The starting design was an antibody Fv modelled against a GRAM domain-containing protein from Bacillus.

Target sequence: MKLSKQDDLIMDIPANLFQGFEGGGGRLKLTSEVLIFTSHGFNFQNKPLNIKVHDIARVEKQMIPNGLKIVLKNQQEYKFVVAKRQEFFSRLENLL

Starting design: VH: EVQLVESGGGLIQPGGSLRLSCAASGFTFSDYMMSWVRQAPGKGLEWVSVIYTGGNTYYADSVKGRFTISRDNSKNTLYLQMSSLRAEDTAVYYCARRLIQDLDYWGQGTMVTVSS VL: DIQMTQSPFTLSASVGDRVTITCRASQSTSTLVNWYQQKPGKAPKLLIYATSALQSGVPSRFSGSESGTDFTLTISSLQPEDFATYYCQQFYKHRLTFGQGTKVEIK

Structure prediction before any mutation:
Amino acid sequence: MKLSKQDDLIMDIPANLFQGFEGGGGRLKLTSEVLIFTSHGFNFQNKPLNIKVHDIARVEKQMIPNGLKIVLKNQQEYKFVVAKRQEFFSRLENLL
Amino acid sequence: EVQLVESGGGLIQPGGSLRLSCAASGFTFSDYMMSWVRQAPGKGLEWVSVIYTGGNTYYADSVKGRFTISRDNSKNTLYLQMSSLRAEDTAVYYCARRLIQDLDYWGQGTMVTVSS
Amino acid sequence: DIQMTQSPFTLSASVGDRVTITCRASQSTSTLVNWYQQKPGKAPKLLIYATSALQSGVPSRFSGSESGTDFTLTISSLQPEDFATYYCQQFYKHRLTFGQGTKVEIK
Repeated sequence: MKLSKQDDLIMDIPANLFQGFEGGGGRLKLTSEVLIFTSHGFNFQNKPLNIKVHDIARVEKQMIPNGLKIVLKNQQEYKFVVAKRQEFFSRLENLL
Repeated sequence: EVQLVESGGGLIQPGGSLRLSCAASGFTFSDYMMSWVRQAPGKGLEWVSVIYTGGNTYYADSVKGRFTISRDNSKNTLYLQMSSLRAEDTAVYYCARRLIQDLDYWGQGTMVTVSS
Repeated sequence: DIQMTQSPFTLSASVGDRVTITCRASQSTSTLVNWYQQKPGKAPKLLIYATSALQSGVPSRFSGSESGTDFTLTISSLQPEDFATYYCQQFYKHRLTFGQGTKVEIK
């Protein structure tokens, strides 16, 4: 479930994750192997969302400011609004 | 409407150099990875190179060290600088927009013929 | 070292036929395959990405599936505009690899 990431953290930025019209603020972390989204503590039992980098099929900048859509190999989609979108996109694309 | 238009192909002798260009329109060019793919006459498709939005580049082994992919985002243009050309480089060269693992839009190609 | 073996190389079919094209990866991995159509004198066109996702504007008669290292493109009812060459393509470590192609011809 959670990966141990010593010395491998590439970015840790504020983000919102949207599923439909419902969105939650939190932090988006990138390592060489995984994206981890941890929401703010509205629900203390929320588990982090873990996305293996190697499961990503597409990454698309969206027209909404700072919008970023991640499409997995199983066609599941995750829509984020991320701080530092250009830097985050560049770091992620280098792993793909 | 996404459009990719290649140019710069032609006839060249072995050992020569040639620069291909690909003019992009209808999308925000700087937001996309770009690739070159080639197709020898009567043959299948062969991936040549990719350039990432941040500038990192990767090449097929058959062209590494001889070809250089580059981009000018201010001109919405992708380039392929080819040198030390060989007969086996004879092909139609396609410019393609890359969404990480797939090529969702292609140009119509430009022909490069390497012959004595 | 990933190789894509595509079969058949040539397929003769009639309008209305169900057509199946197979692409086999040389490694048994959890990977994805993309499918392209190329008509004579034209550039390739993306049909299917991520193994089974239909690209925008592609007719629903096209579908993709996988079983282990076998990937399949299916045309449920062949139309006159579907006579073309079809390529599968795989991604590994920045690189793209295409199958040899399958030419679908009128019977």

Residues were numbered sequentially along each chain, and binder residues are marked heavy or light. All structures and binding outcomes came from computational prediction, not measurement.

The heavy CDR-H3 loop lay along the target strand carrying R58, a residue contacted by heavy L99, I100 and D102 and by light Y49 and Q55. Heavy CDR-H2 sat against the target helix bearing F89, E93 and N94, while heavy CDR-H1 reached target K61 and E93. Light CDR-L1 and CDR-L2 covered target A57, K73 and Q75, and light CDR-L3 met the target's last residue, L96. Each trial was compared with the parent sequence, the best design up to that point.

## Trial 1: heavy 102

Changing D to E at heavy position 102 was predicted to impair binding severely. In the parent sequence, this CDR-H3 aspartate formed a salt bridge with target R58. Glutamate kept the charge but added a methylene group, and the variant could not be placed reliably on the target. The reach of the acid therefore seemed to matter. The change was dropped.

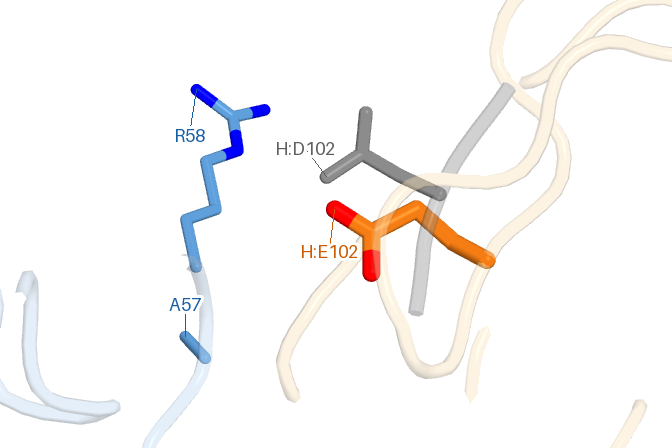
Heavy D to E at position 102 near target A57 and R58, with the old side chain gray, the new one orange and target residues blue. The close-ups each come from a single predicted structure, whose polar contacts are dashed; only those that persist from model to model count as bonds in the text.

## Trial 2: heavy 31

With D to L at heavy position 31, predicted affinity decreased. Heavy D31, in CDR-H1, had rested against target K61 and paired with its charge. Leucine could offer a hydrophobic surface but no salt bridge, a plausible cause of the loss, although the model gave no dependable arrangement to inspect. Aspartate was retained.

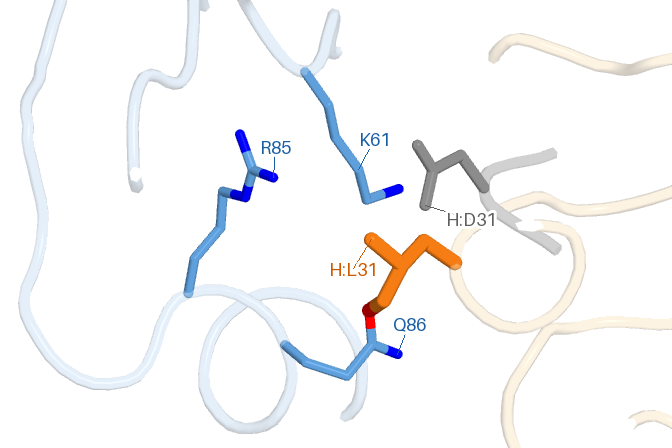
Heavy D to L at position 31, shown with target K61, R85 and Q86.

## Trial 3: heavy 101

The variant with Q to I at heavy position 101 was expected to be a much weaker binder. The CDR-H3 glutamine had hydrogen-bonded to the backbone of target I56. Isoleucine's branched hydrocarbon side chain could not make that bond, which probably contributed, but its own contacts remained uncertain. The parent sequence stood.

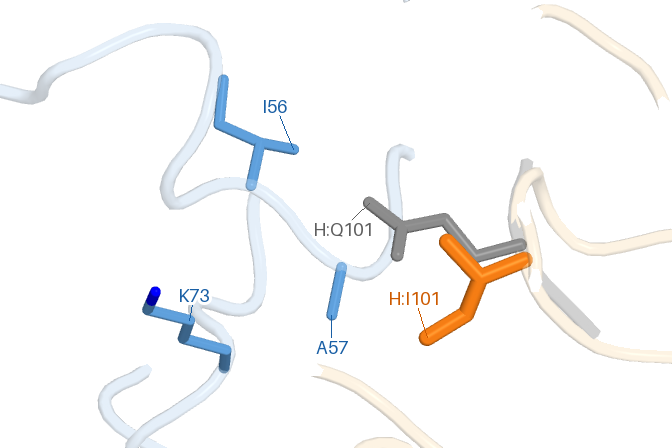
Heavy Q to I at position 101 beside target I56, A57 and K73.

## Trial 4: heavy 33

M to N at heavy position 33 was predicted to destabilize the complex greatly. The methionine, in CDR-H1, had lain against target E93. No trustworthy binding geometry emerged for asparagine, which may have been too short and polar to fill the same space. Methionine stayed.

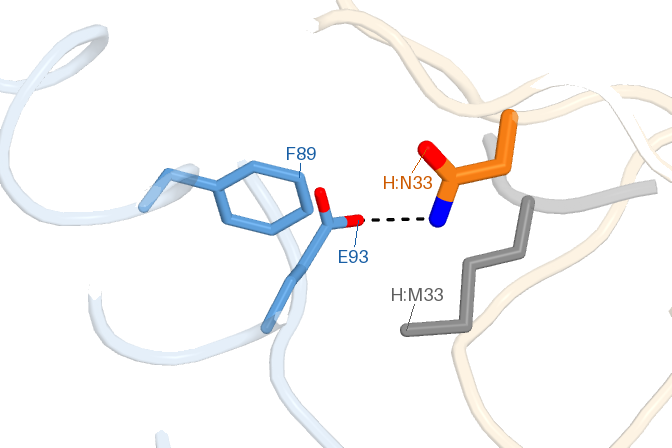
Heavy M to N at position 33, with target F89 and E93.

## Trial 5: heavy 99

Predicted affinity decreased sharply after a change of L to F at heavy position 99. This CDR-H3 leucine had packed against target R58. Phenylalanine was also hydrophobic, but its larger, rigid ring may have fitted poorly among the binder residues surrounding that arginine. The variant's placement was too uncertain to confirm crowding, and the change was discarded.

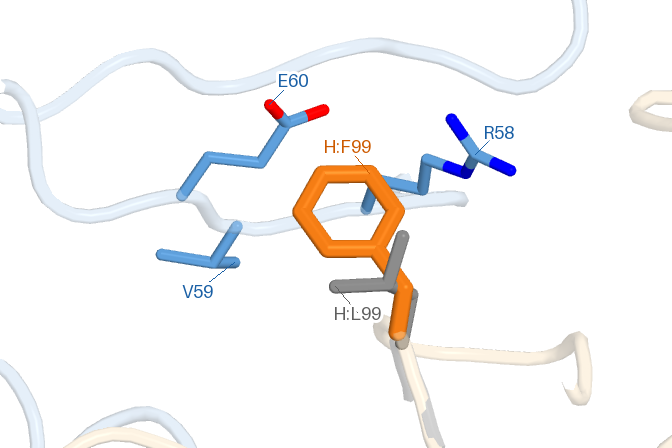
Heavy L to F at position 99, overlaid on the parent pose with target R58, V59 and E60.

## Trial 6: light 49

Y to E at light position 49 was predicted to impair binding heavily. This framework tyrosine had leaned against target R58. An acid might seem a natural partner for arginine, yet the prediction did not settle on a credible complex. The broad aromatic surface was perhaps more useful here than another negative charge. Tyrosine was kept.

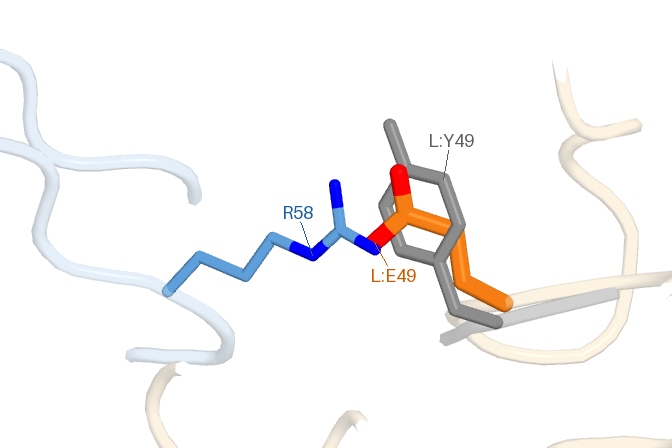
Light Y to E at position 49, superimposed on the parent pose beside target R58.

## Trial 7: light 32

The design with L to I at light position 32 was expected to be a much stronger binder. Both side chains packed against target A57 and K73 from CDR-L1, so the contacts did not explain the gain. Isoleucine, the same size but branched nearer the backbone, may have fitted the surface better or steadied the loop. Light I32 entered the parent sequence.

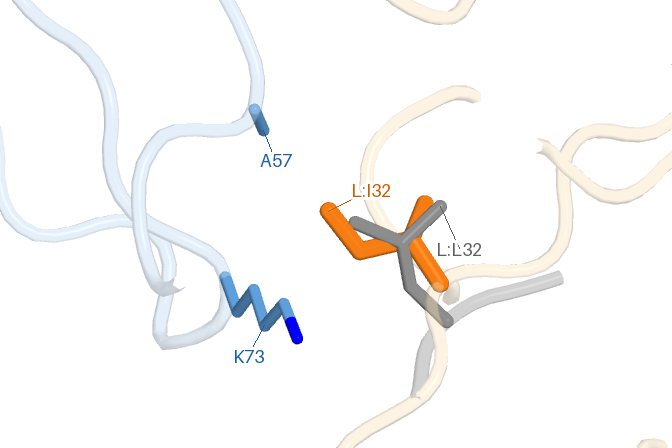
Light L to I at position 32, with target A57 and K73.

## Trial 8: light 52

Changing S to D at light position 52 was predicted to destabilize the complex substantially. The small CDR-L2 hydroxyl had made a hydrogen bond with target Q75. Aspartate was larger, charged and unable to donate such a bond from its side chain. Without a reliable structure for the variant, these possible causes could not be separated. Serine remained.

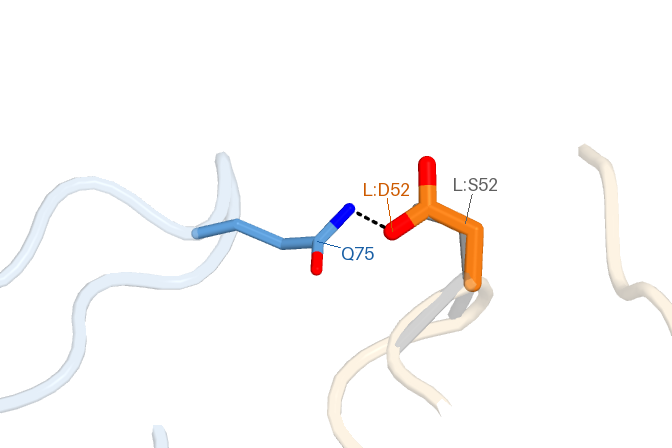
Light S to D at position 52 next to target Q75.

## Trial 9: light 49

Y to E at light position 49, now made alongside light I32, again greatly decreased predicted affinity. The change removed the ring that rested on target R58, and the binding mode was once more unresolved. The gain in CDR-L1 had apparently not made the tyrosine dispensable, so the parent sequence was unchanged.

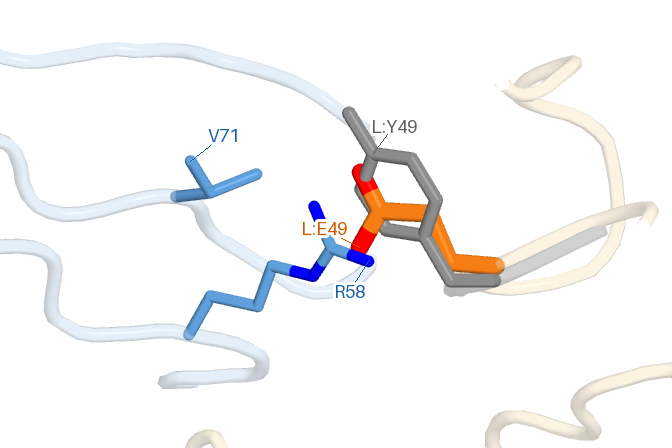
Light Y to E at position 49, laid over the parent pose with target R58 and V71.

## Trial 10: heavy 99

Repeated on the updated parent sequence, L to F at heavy position 99 was predicted to impair binding severely. The leucine now touched target E60 as well as R58, whereas phenylalanine yielded no well-defined complex. The same result in both backgrounds suggested that the site suited a smaller aliphatic side chain. Leucine was retained.

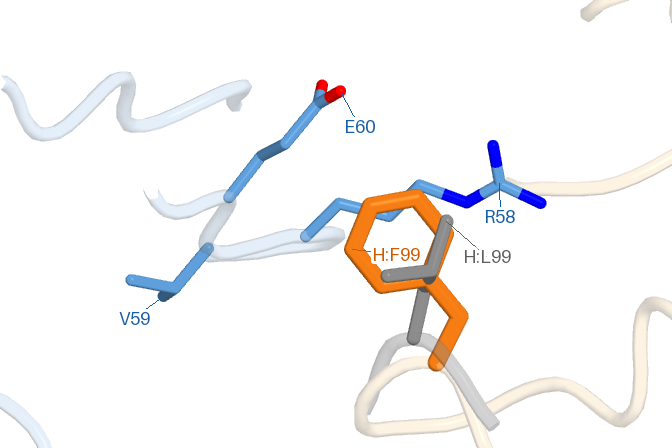
Heavy L to F at position 99 alongside target R58, V59 and E60.

## Trial 11: heavy 102

D to Q at heavy position 102 gave what was expected to be a far weaker binder. Neutral glutamine could not preserve the salt bridge to target R58, and its position could not be established with confidence. Taken with the glutamate trial, this pointed to a preference for aspartate's short reach, probably together with its charge. The change was set aside.

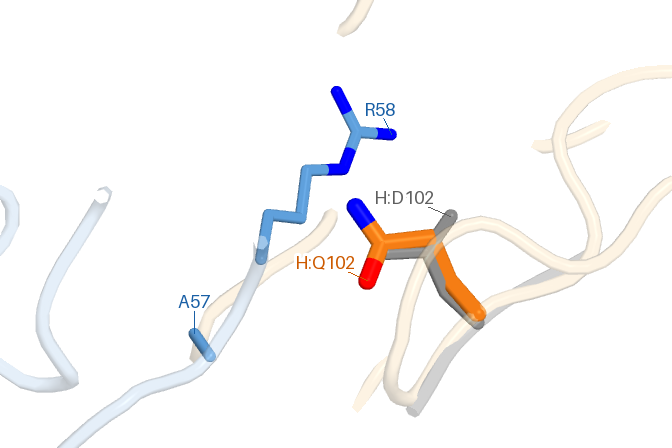
Heavy D to Q at position 102, overlaid on the parent pose near target A57 and R58.

## Trial 12: heavy 101

Q to R at heavy position 101 was predicted to improve binding. Glutamine had hydrogen-bonded to the backbone of target I56. Arginine kept that interaction, added one with the backbone of target H54 and packed against target I56. Its length and multiple donor groups plausibly suited exposed backbone carbonyls. Elsewhere, target K73 gained a hydrogen bond with the backbone of light T31 and a salt bridge with light framework residue E66, so the benefit may have extended beyond the changed site. Heavy R101 was carried forward.

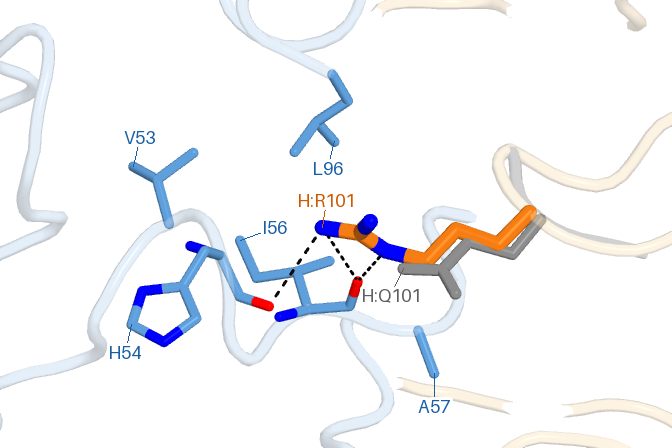
Heavy Q to R at position 101 among target V53, H54, I56, A57 and L96.

## Trial 13: heavy 101

With R to D at heavy position 101, predicted affinity decreased steeply. Aspartate lacked the length and donor groups with which arginine had engaged the backbone of target H54 and I56. Its charge may also have been unfavorable near carbonyl oxygens, though the modelled complex was too doubtful to show this. Arginine stayed.

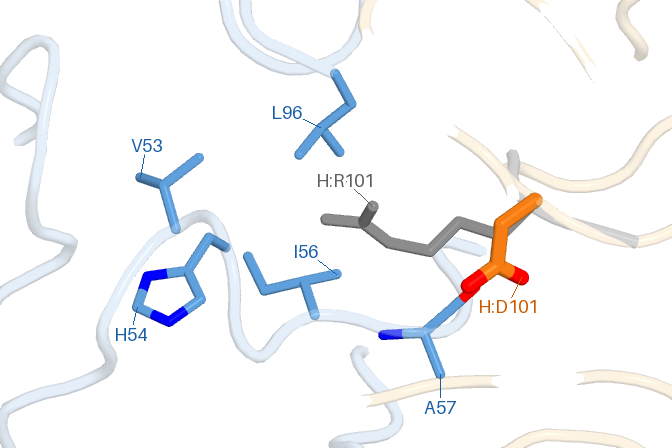
Heavy R to D at position 101, placed on the parent pose near target H54, I56 and A57.

## Trial 14: heavy 101

R to E at heavy position 101 was predicted to destabilize the complex markedly. Glutamate was about as long as the original glutamine, yet it gave no convincing placement and could not replace arginine as a donor to target H54 and I56. Shortness alone thus seemed unlikely to explain the aspartate result. The change was not kept.

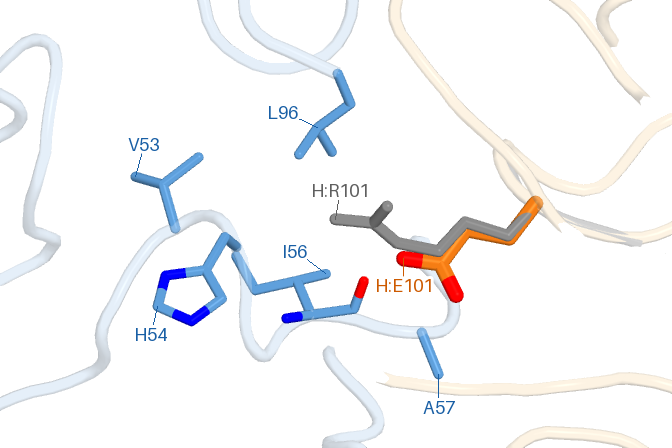
Heavy R to E at position 101, superimposed on the parent pose by target H54, I56 and A57.

## Trial 15: light 91

Predicted affinity increased with F to L at light position 91. This CDR-L3 residue packed against target L96 both before and after. The new contacts came from nearby light H94, which now lay against target N94 and L96. The smaller leucine may have let the loop settle closer while preserving the hydrophobic contact. Light L91 joined the parent sequence.

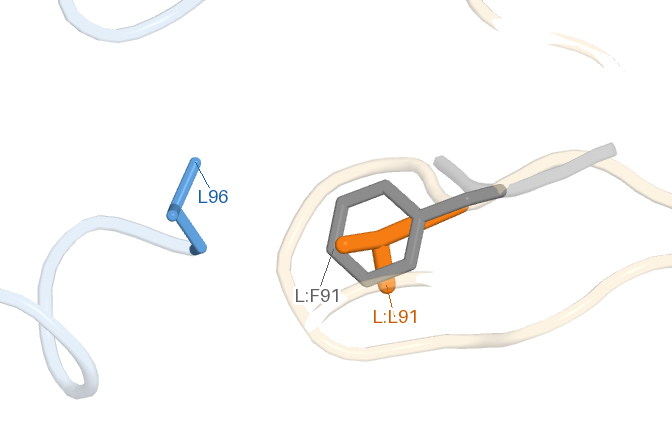
Light F to L at position 91 beside target L96.

## Trial 16: heavy 56

N to S at heavy position 56 left predicted affinity about the same. Serine hydrogen-bonded to target N94 as asparagine had, suggesting that either small polar side chain could serve at this CDR-H2 site. With no clear advantage to the change, asparagine was kept.

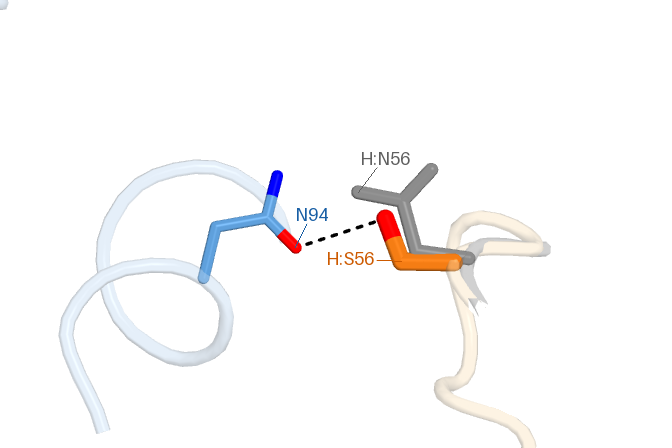
Heavy N to S at position 56, with target N94.

## Trial 17: heavy 101

The variant carrying R to V at heavy position 101 was expected to be a much weaker binder. In the parent sequence, arginine bonded to the backbone of target H54 and I56 and lay against target I56 and A57. Valine kept only the contact with target A57, and light H94 also lost its packing against target N94. As with isoleucine, a hydrophobic side chain appeared to be a poor substitute for a hydrogen-bond donor. Arginine was retained.

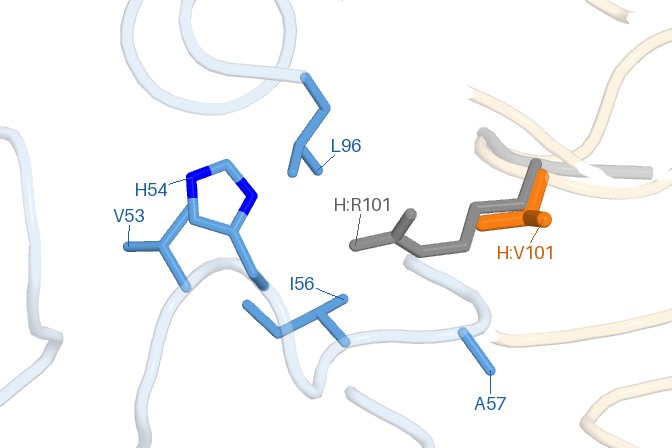
Heavy R to V at position 101, shown with target V53, H54, I56, A57 and L96.

## Trial 18: heavy 53

T to P at heavy position 53 was predicted to impair binding greatly. The CDR-H2 threonine had hydrogen-bonded to target Q86 and E93, packed against target F89 and E93, and bonded to the latter through its backbone too. Proline, with neither a hydroxyl nor a backbone NH, merely rested against target E93.

Heavy G54 also lost its backbone bond to target E93, heavy Y52 its packing against target N94, and light H94 its packing against target L96. The rigid ring may have reshaped the loop and shifted the interface. The change was rejected.

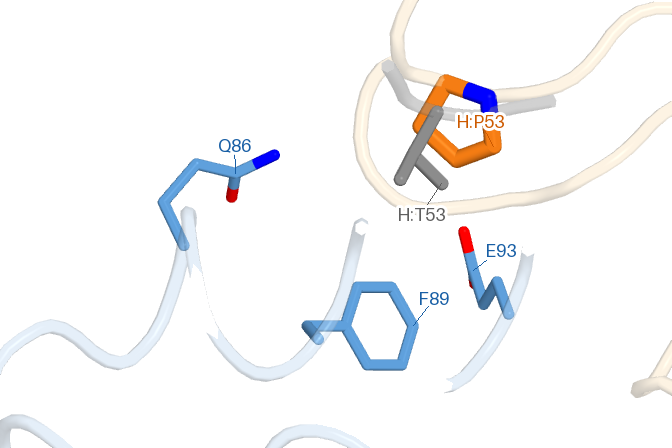
Heavy T to P at position 53 near target Q86, F89 and E93.

## The resulting design

The best design combined L to I at light position 32, Q to R at heavy position 101 and F to L at light position 91. It was expected to be a much stronger binder than the starting design, and its interface was predicted with confidence.

Final design: VH: EVQLVESGGGLIQPGGSLRLSCAASGFTFSDYMMSWVRQAPGKGLEWVSVIYTGGNTYYADSVKGRFTISRDNSKNTLYLQMSSLRAEDTAVYYCARRLIRDLDYWGQGTMVTVSS VL: DIQMTQSPFTLSASVGDRVTITCRASQSTSTIVNWYQQKPGKAPKLLIYATSALQSGVPSRFSGSESGTDFTLTISSLQPEDFATYYCQQLYKHRLTFGQGTKVEIK

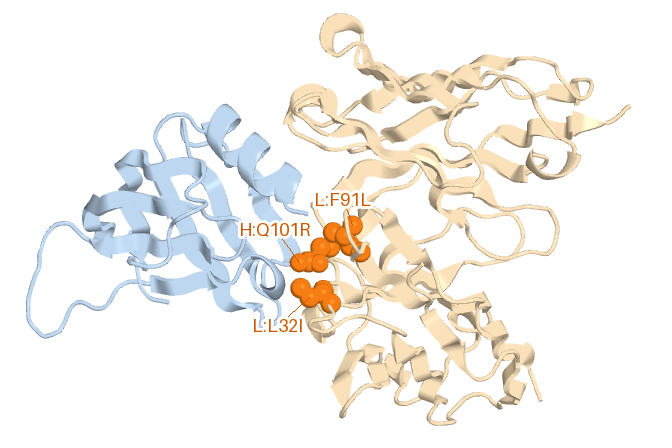
The whole final complex, with the target pale blue, the binder pale orange and the side chains that differ from the start as orange spheres.

Around target R58, the predictions favored a short acid at heavy 102, leucine at heavy 99 and an aromatic ring at light 49. Toward the backbone of target H54 and I56, they favored a long hydrogen-bond donor at heavy 101, with arginine the best of those tried. Branched aliphatic residues were preferred at light 32 (isoleucine, against target A57 and K73) and light 91 (leucine, against target L96).

The preferred polar pairings were heavy D31 with target K61, light S52 with target Q75, and heavy T53 with target Q86 and E93, while heavy 56 accepted asparagine or serine opposite target N94. Methionine was favored over asparagine at heavy 33, although it was not among the final contacts.

The predictions argued against acidic or branched hydrophobic residues at heavy 101, longer side chains at heavy 102, phenylalanine at heavy 99, leucine at heavy 31, proline at heavy 53, and acids at light 49 or 52. Side-chain shape and hydrogen bonding appeared to be better guides to this target than charge matching alone.